# Shaping a minibinder against a CoA-binding protein

The target was a CoA-binding protein from Methanosarcinaceae, possibly a single domain of it.

Target sequence: MNDAESFWEGNSYLIVTDRSKPAIKLTIDELKNRGLSVQALDIKDLGASQVQAALEALSLPVEKVVIGITAMEPADIIQYLLGRGCEDIWVHWRTDTEKVREMASGTAGNIMTGKCPMLYLGSGLSIHGMHRLIARSFGKY

The binder was a helical miniprotein of 63 residues.

Starting sequence: SFREEVKRKYRRLALIFRDEAGPDAPAAVGDEYAGMTADEYIERLDSTDDEEELLRLAASFPI

Computed backbone of the complex, before any changes:
């Protein structure tokens, strides 16, 4: 079983979202439907200091982290979470930045990029599998 | 049929996007569809009989 497959066998998840990615909403719903521990941190409409305060209020570390945001640079959030002991971090398909990719190549943590959670979560896979095939045909995946 | 299945799946995604990001948020990317709201996107999905256009609409959605 590869690292991407094993990521979704966790028991406790922190999801950082700004509600810009439907796949992240579907991920939250699926994990909750499985009865797993899910904390969702919604940073939409928060400035940087408010995001930091929200991060500091979390009970960390958490076993698995999923990040799907477009409104601000995710690398700073990742750095904070790594510093608080999180080790497994999934950055949603096409939301990674150059900084995130550099971190993924050079960090002791396990930072996964370029993958959509719904390709690995069972009950909605045909939507995301179909999208991947279609988007690759147009050079968008 | 494949066409009906694509329409059904992307309609669902667009409705989720609308609920999450808001009714005025742009739901599609690319020059051809720039600025299209989720409701406009759904109308185009429903009205097209052209499979190539349908696939372009699907590829434009920022999942």
């Amino acid at each position: 079983m590869n690292d991407a497959e094993s990521f979704w066998e966790g028991n406790s998840y922190l999801i950082v979202t700004d509600r810009s990615k439907p796949a992240i909403k579907l991920t939250i719903d699926e994990l909750k439907n499985r009865g797993l521990s899910v904390q969702a941190l919604d940073i939409k409409d928060l400035g940087a200091s408010q995001v930091q305060a929200a991060l500091e209020a979390l009970s960390l570390p958490v076993e698995k982290v999923v990040i799907g945001i477009t409104a601000m640079e995710p690398a700073d959030i990742i750095q904070y979470l790594l510093g608080r002991g999180c080790e497994d971090i999934w950055v949603h398909w096409r939301t990674d930045t150059e900084k995130v990719r550099e971190m993924a190549s050079g960090t002791a943590g396990n930072i996964m990029t370029g993958k959509c959670p719904m390709l690995y979560l069972g009950s909605g896979l045909s939507i995301h599998g179909m999208h991947r095939l279609i988007a690759r045909s147009f050079g968008k995946y | 049929s494949f066409r009906e299945e694509v329409k059904r799946k992307y309609r669902r995604l667009a409705l989720i996007f609308r609920d999450e990001a808001g009714p005025d948020a742009p739901a599609a990317v690319g020059d051809e569809y720039a600025g299209m709201t989720a409701d406009e996107y759904i109308e185009r999905l429903d009205s097209t009989d052209d499979e190539e256009e349908l696939l372009r609409l699907a590829a434009s959605f920022p999942i």

The site had two neighbouring patches, one around target P22, A23, K25 and L26, the other a largely hydrophobic stretch from I127 to F138. The binder met them with helix 1, helix 3 and its C-terminal tail. Every structure and ranking here came from prediction, with no laboratory measurement. Each round altered the incumbent, the best design up to that point, and was judged against it.

## The helices and the hydrophobic stretch

Round 1 made R56M in helix 3, where the arginine lay against target F138. The variant ranked worse, and its placement on the target became uncertain. Methionine can also pack on an aromatic ring, so arginine's charge or reach may have mattered.

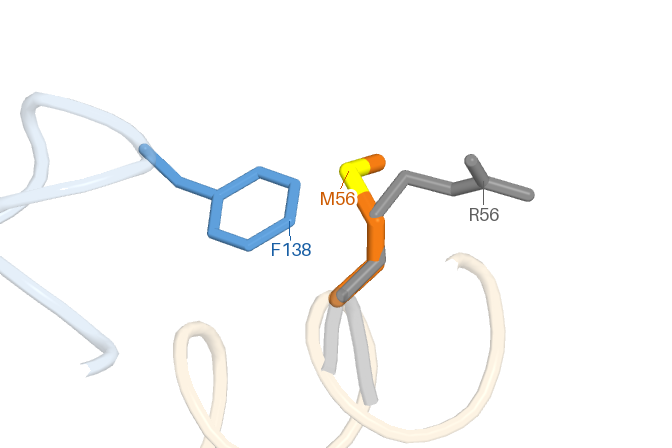
R56M beside target F138, with the old side chain gray, the new one orange and target residues blue. Here and below, any dashes link polar atoms that lie close in one sampled model; the text counts only contacts that most of the models share.

Round 2 tried Y10H in helix 1, replacing a tyrosine that rested on target H131 and hydrogen-bonded to it. This ranked worse, with no reliable binding arrangement. The shorter, more polar histidine probably could not fill the same space.

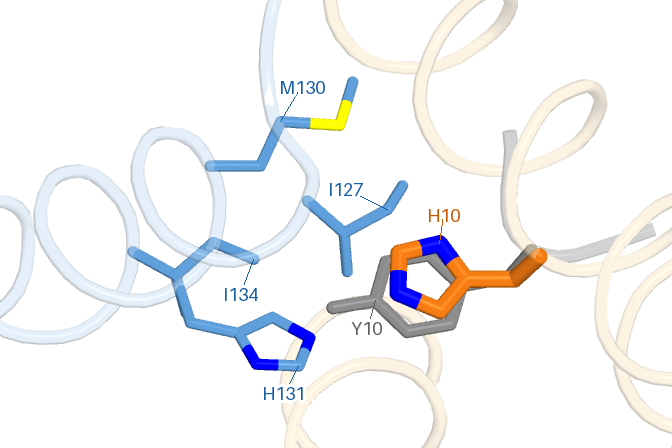
Y10H with target I127, M130, H131 and I134.

Round 3 combined K9E+A58L. The lysine in helix 1 had packed against target I127 and M130, the alanine in helix 3 against I134. The pair ranked better and became the incumbent. E9 kept I127, L58 kept I134, and binder F17 gained target S20. Leucine may have covered more hydrophobic surface, but neither substitution was tested alone.

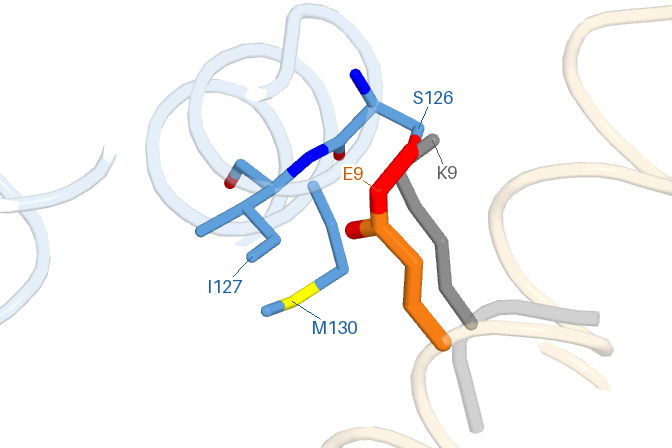
K9E with target S126, I127 and M130.

## The tail and helix 3

In round 4, P62N replaced a tail proline that only grazed target S20, K21 and P22. It ranked better and was carried forward. N62 hydrogen-bonded to K21, while binder F17 lost S20. A polar amide, or a freer backbone, plausibly suited the edge of this polar loop.

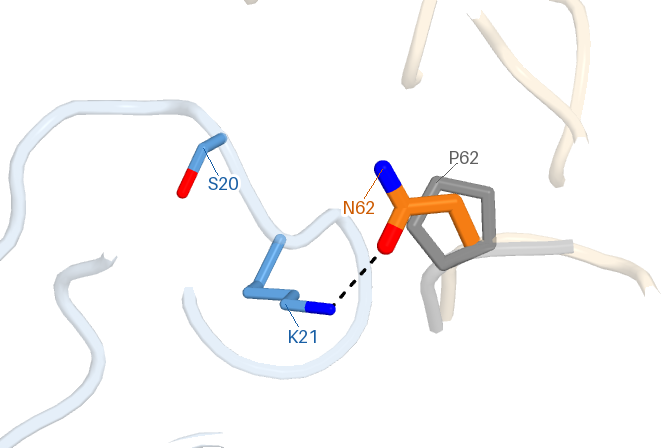
P62N beside target S20 and K21.

Round 5 made E52D at a helix 3 position without lasting target contact. The ranking was essentially unchanged, and the incumbent stayed. D52 was equally uninvolved, and the loss of binder E5's contact with target S126 and L58's with I134 had little apparent cost.

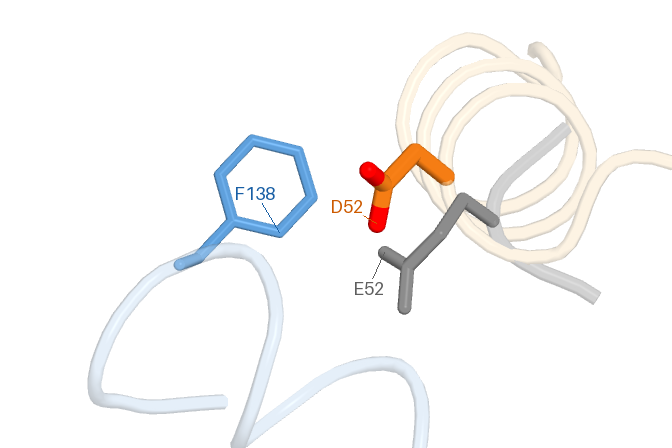
E52D near target F138.

## The inward faces of the helices

Round 6 introduced F2V+L13E+L58F. F2 had lain on target L133, L13 had brushed P22 and L26, and L58 had met I134. The design ranked far worse and could not be placed with confidence. A shrunken side chain, a charge near hydrophobic residues or a bulky ring could each have been responsible.

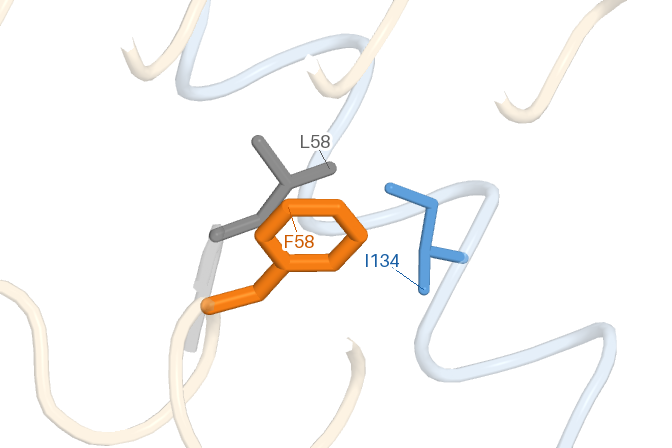
L58F beside target I134.

Round 7 tested E9Q, where glutamate contacted target S126, I127 and M130. The variant ranked level with the incumbent and was not kept. Glutamine retained I127 and M130, suggesting that the negative charge was dispensable.

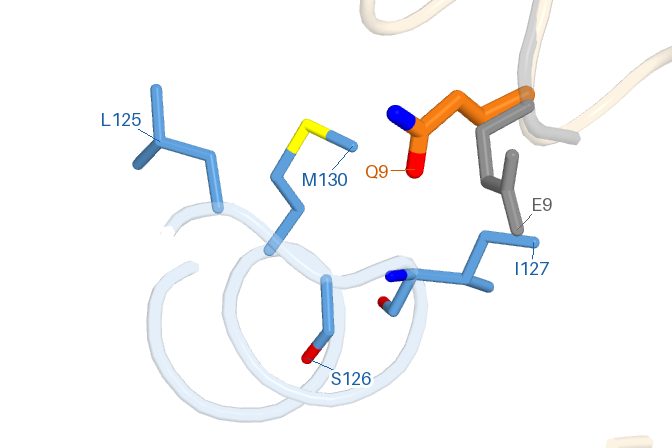
E9Q with target L125, S126, I127 and M130.

Round 8 paired E51S+L55Y in helix 3. E51 had no persistent partner, while L55 packed against target L133. The ranking hardly moved, so the incumbent stood. S51 remained free, Y55 merely skimmed I134, S137 and F138, and binder E9 lost S126. This edge seemed to accept a larger ring without rewarding it.

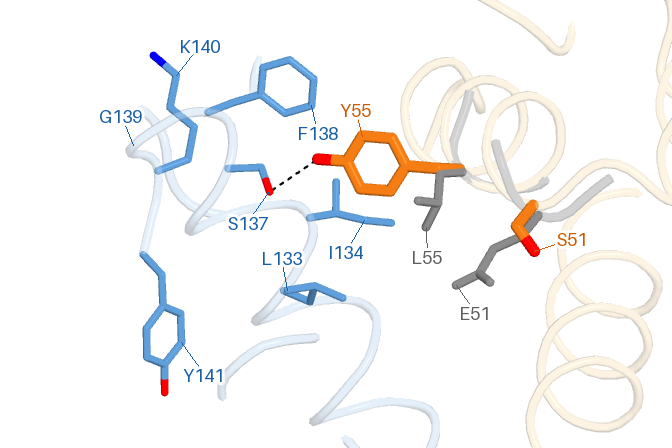
L55Y and E51S near target L133, I134, S137 and F138.

## The tail and helix 1

Round 9 made R3I+F61D+I63Y. R3, in helix 1, had no regular target contact. In the tail, F61 lay on target P22, and I63 packed against W93 while forming a backbone-to-backbone hydrogen bond with A23. The variant ranked far worse, leaving no trustworthy model of the complex. Putting a carboxylate where a ring had covered proline was a plausible cause, though not an isolated one.

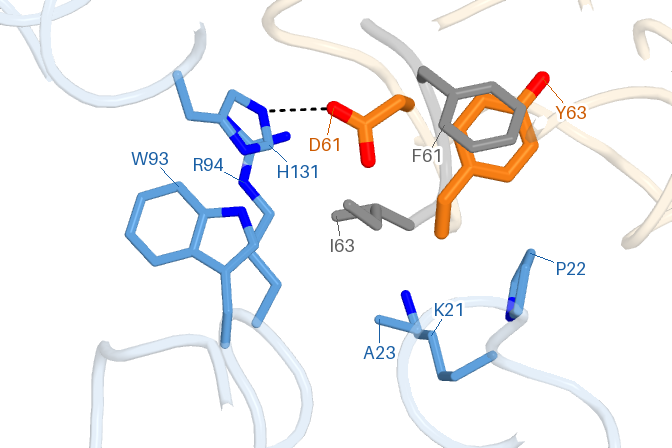
I63Y and F61D with target P22, A23, W93 and H131.

Round 10 combined F2H+R3M+E9Q in helix 1. F2 had touched target L133, R3 nothing consistently, and E9 the trio S126, I127 and M130. The design ranked about the same and was set aside. H2 and M3 made no stable contacts, Q9 held only S126, and binder L58 lost I134. The lost packing apparently contributed little to this incumbent.

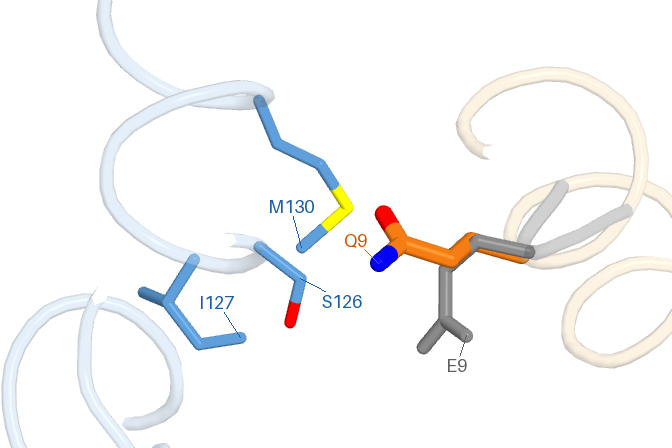
E9Q beside target S126, I127 and M130.

Round 11 placed E20W at the far end of helix 1, where glutamate lay against target R19 and K25. It ranked worse. Tryptophan kept both and added T17 and I28, and binder N62 hydrogen-bonded to the S20 backbone. However, binder I16 lost P22 and K25, and E5 lost S126. The ring probably displaced useful packing while removing a charge suited to basic neighbours.

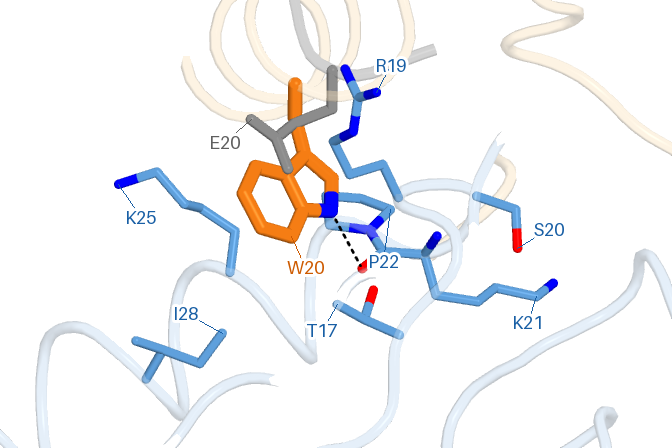
E20W among target T17, R19, P22, K25 and I28.

Round 12 made E5Q in helix 1, where glutamate touched target S126. The ranking held steady, and the incumbent remained. Q5 had no lasting partner, so the S126 contact appeared peripheral.

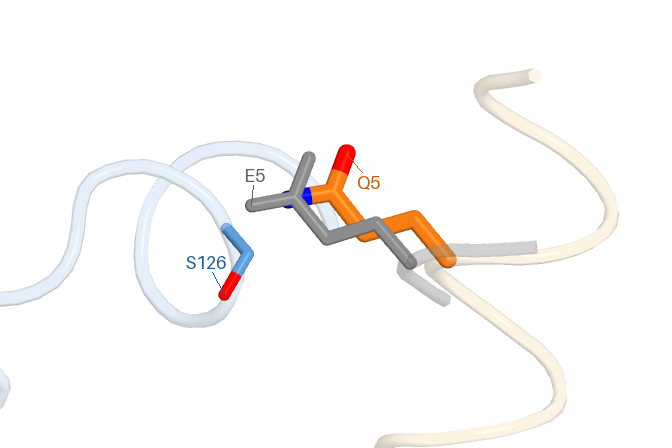
E5Q near target S126.

## The aromatic residues and the C-terminus

Round 13 tried Y10F+E51K+F61H. Y10 now rested on target M130, E51 had no settled contact, and F61 covered P22. The result ranked far worse, with the binder's position unresolved. As in round 9, F61 had become more polar, but the missing tyrosine hydroxyl or the charge reversal could also have contributed.

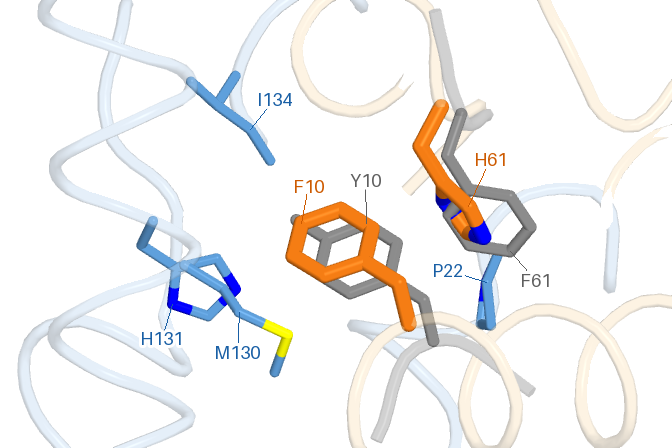
Y10F and F61H with target P22, M130, H131 and I134.

Round 14 joined F17N+I63F. F17, in helix 1, packed on target P22, while I63 held W93 and the A23 backbone. The pair ranked on a par with the incumbent and was not adopted. N17 still met P22. F63 kept the A23 bond, added a backbone hydrogen bond to H92 and exchanged W93 for H128 and H131. Binder E20 gained a backbone hydrogen bond to target R19, while A59 lost one to R94 and E5 lost S126. Gains and losses may have cancelled.

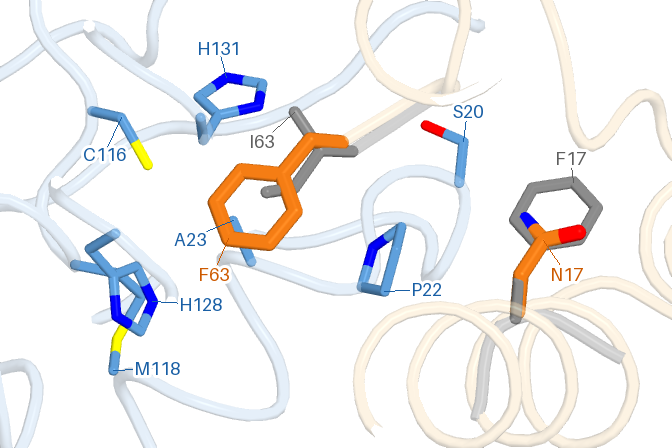
I63F and F17N with target P22, A23, H128 and H131.

Round 15 made I63T, again replacing the isoleucine that engaged target A23 and W93. This ranked worse. The backbone bond survived, but threonine touched H131 in place of W93, and binder E5 and E9 lost S126 and I127 respectively. The position seemed to need more nonpolar bulk than threonine offered.

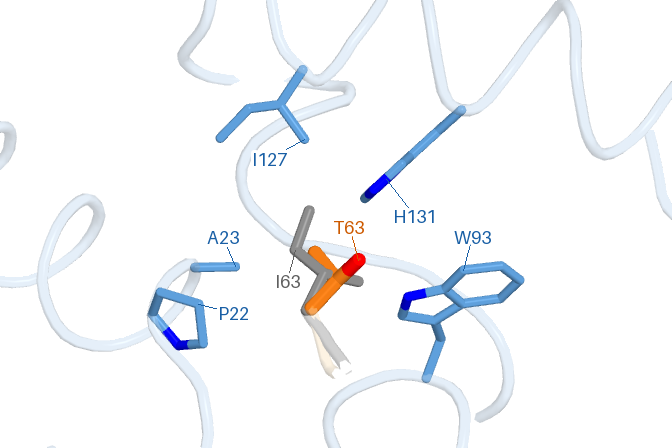
I63T with target P22, A23, W93 and H131.

## The helices and the connecting loop

Round 16 made D19E+V29S+L58A. D19, in helix 1, had no consistent target contact, V29 in the loop grazed R94, and L58 packed against I134. The combination ranked better and became the incumbent. Neither E19 nor S29 engaged the target steadily, and the restored A58 only brushed L133. Binder F2 lost L133, Y10 lost M130, and N62 lost its bond to K21. These contacts did not explain the gain, and no single substitution could be credited.

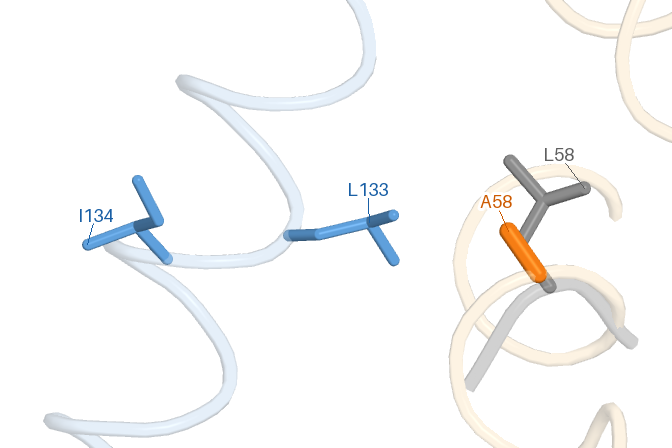
L58A near target L133 and I134.

Round 17 paired R12E+A34P. R12, in helix 1, lightly touched target L26 and G124, while A34 in the loop had no regular partner. The variant ranked worse. E12 only skimmed I127 and P34 stayed uninvolved, so the contacts offered no clear cause. Altered charge or a stiffened loop might have mattered.

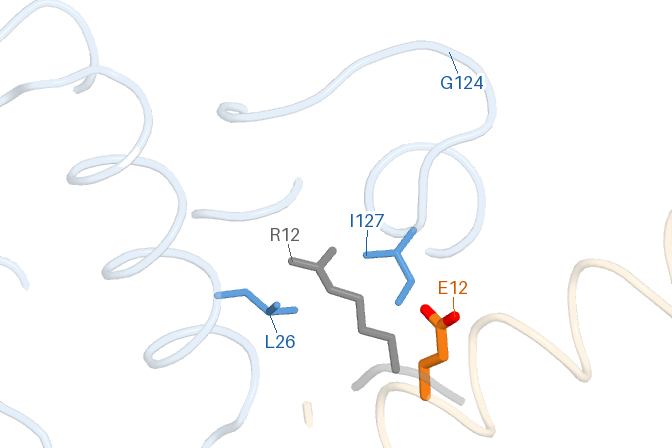
R12E near target L26, G124 and I127.

Round 18 introduced E9W+Y10E+A58L. E9 now packed on target L125, while Y10 and A58 each made glancing contact with L133. The design ranked worse. W9 moved to H128, E10 had no steady partner, and L58 reached F138. The changed partners suggested a shifted fit, although the effects could not be separated.

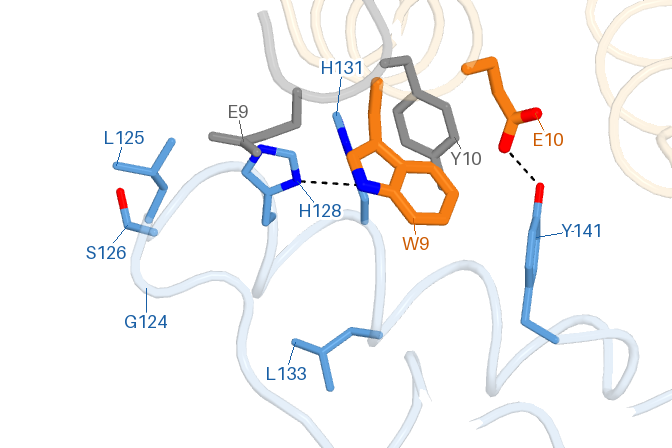
E9W and Y10E with target L125, H128, H131 and L133.

## The resulting interface

The best design overall came from round 16 and carried K9E, D19E, V29S and P62N. It ranked far better than the start, with a confidently predicted interface.

Final sequence: SFREEVKREYRRLALIFREEAGPDAPAASGDEYAGMTADEYIERLDSTDDEEELLRLAASFNI

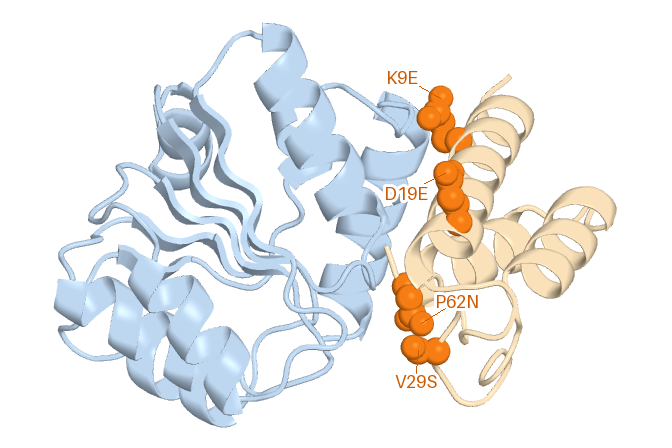
The final complex, with the target pale blue, the binder pale orange and side chains differing from the start as orange spheres.

The predictions favored nonpolar cover around target P22, supplied by binder I16, F17 and F61, with I16 also reaching K25 and L26. The tail needed a sizeable hydrophobic residue at position 63: isoleucine packed on target A23 and W93, and phenylalanine was tolerated alongside F17N. Backbone hydrogen bonds joined binder I63 to target A23 and binder A59 to target R94.

On the second patch, binder E9 and L13 met target L125, F2 lay across H128, G129 and R132, and L55 packed on R132. Acidic side chains faced the target's basic residues, with E20 beside R19 and K25, and E51 and E52 forming salt bridges to R132 and R136. Those bridges appeared only after the substitutions at 51 and 52 had been tried, so their worth went untested.

The predictions disfavored Y10H, R56M, E20W and I63T, each tested alone. Polar replacements for F61 and a charge at L13 also looked risky, though only within combinations. Extra bulk or additional contacts did not by themselves earn a better rank.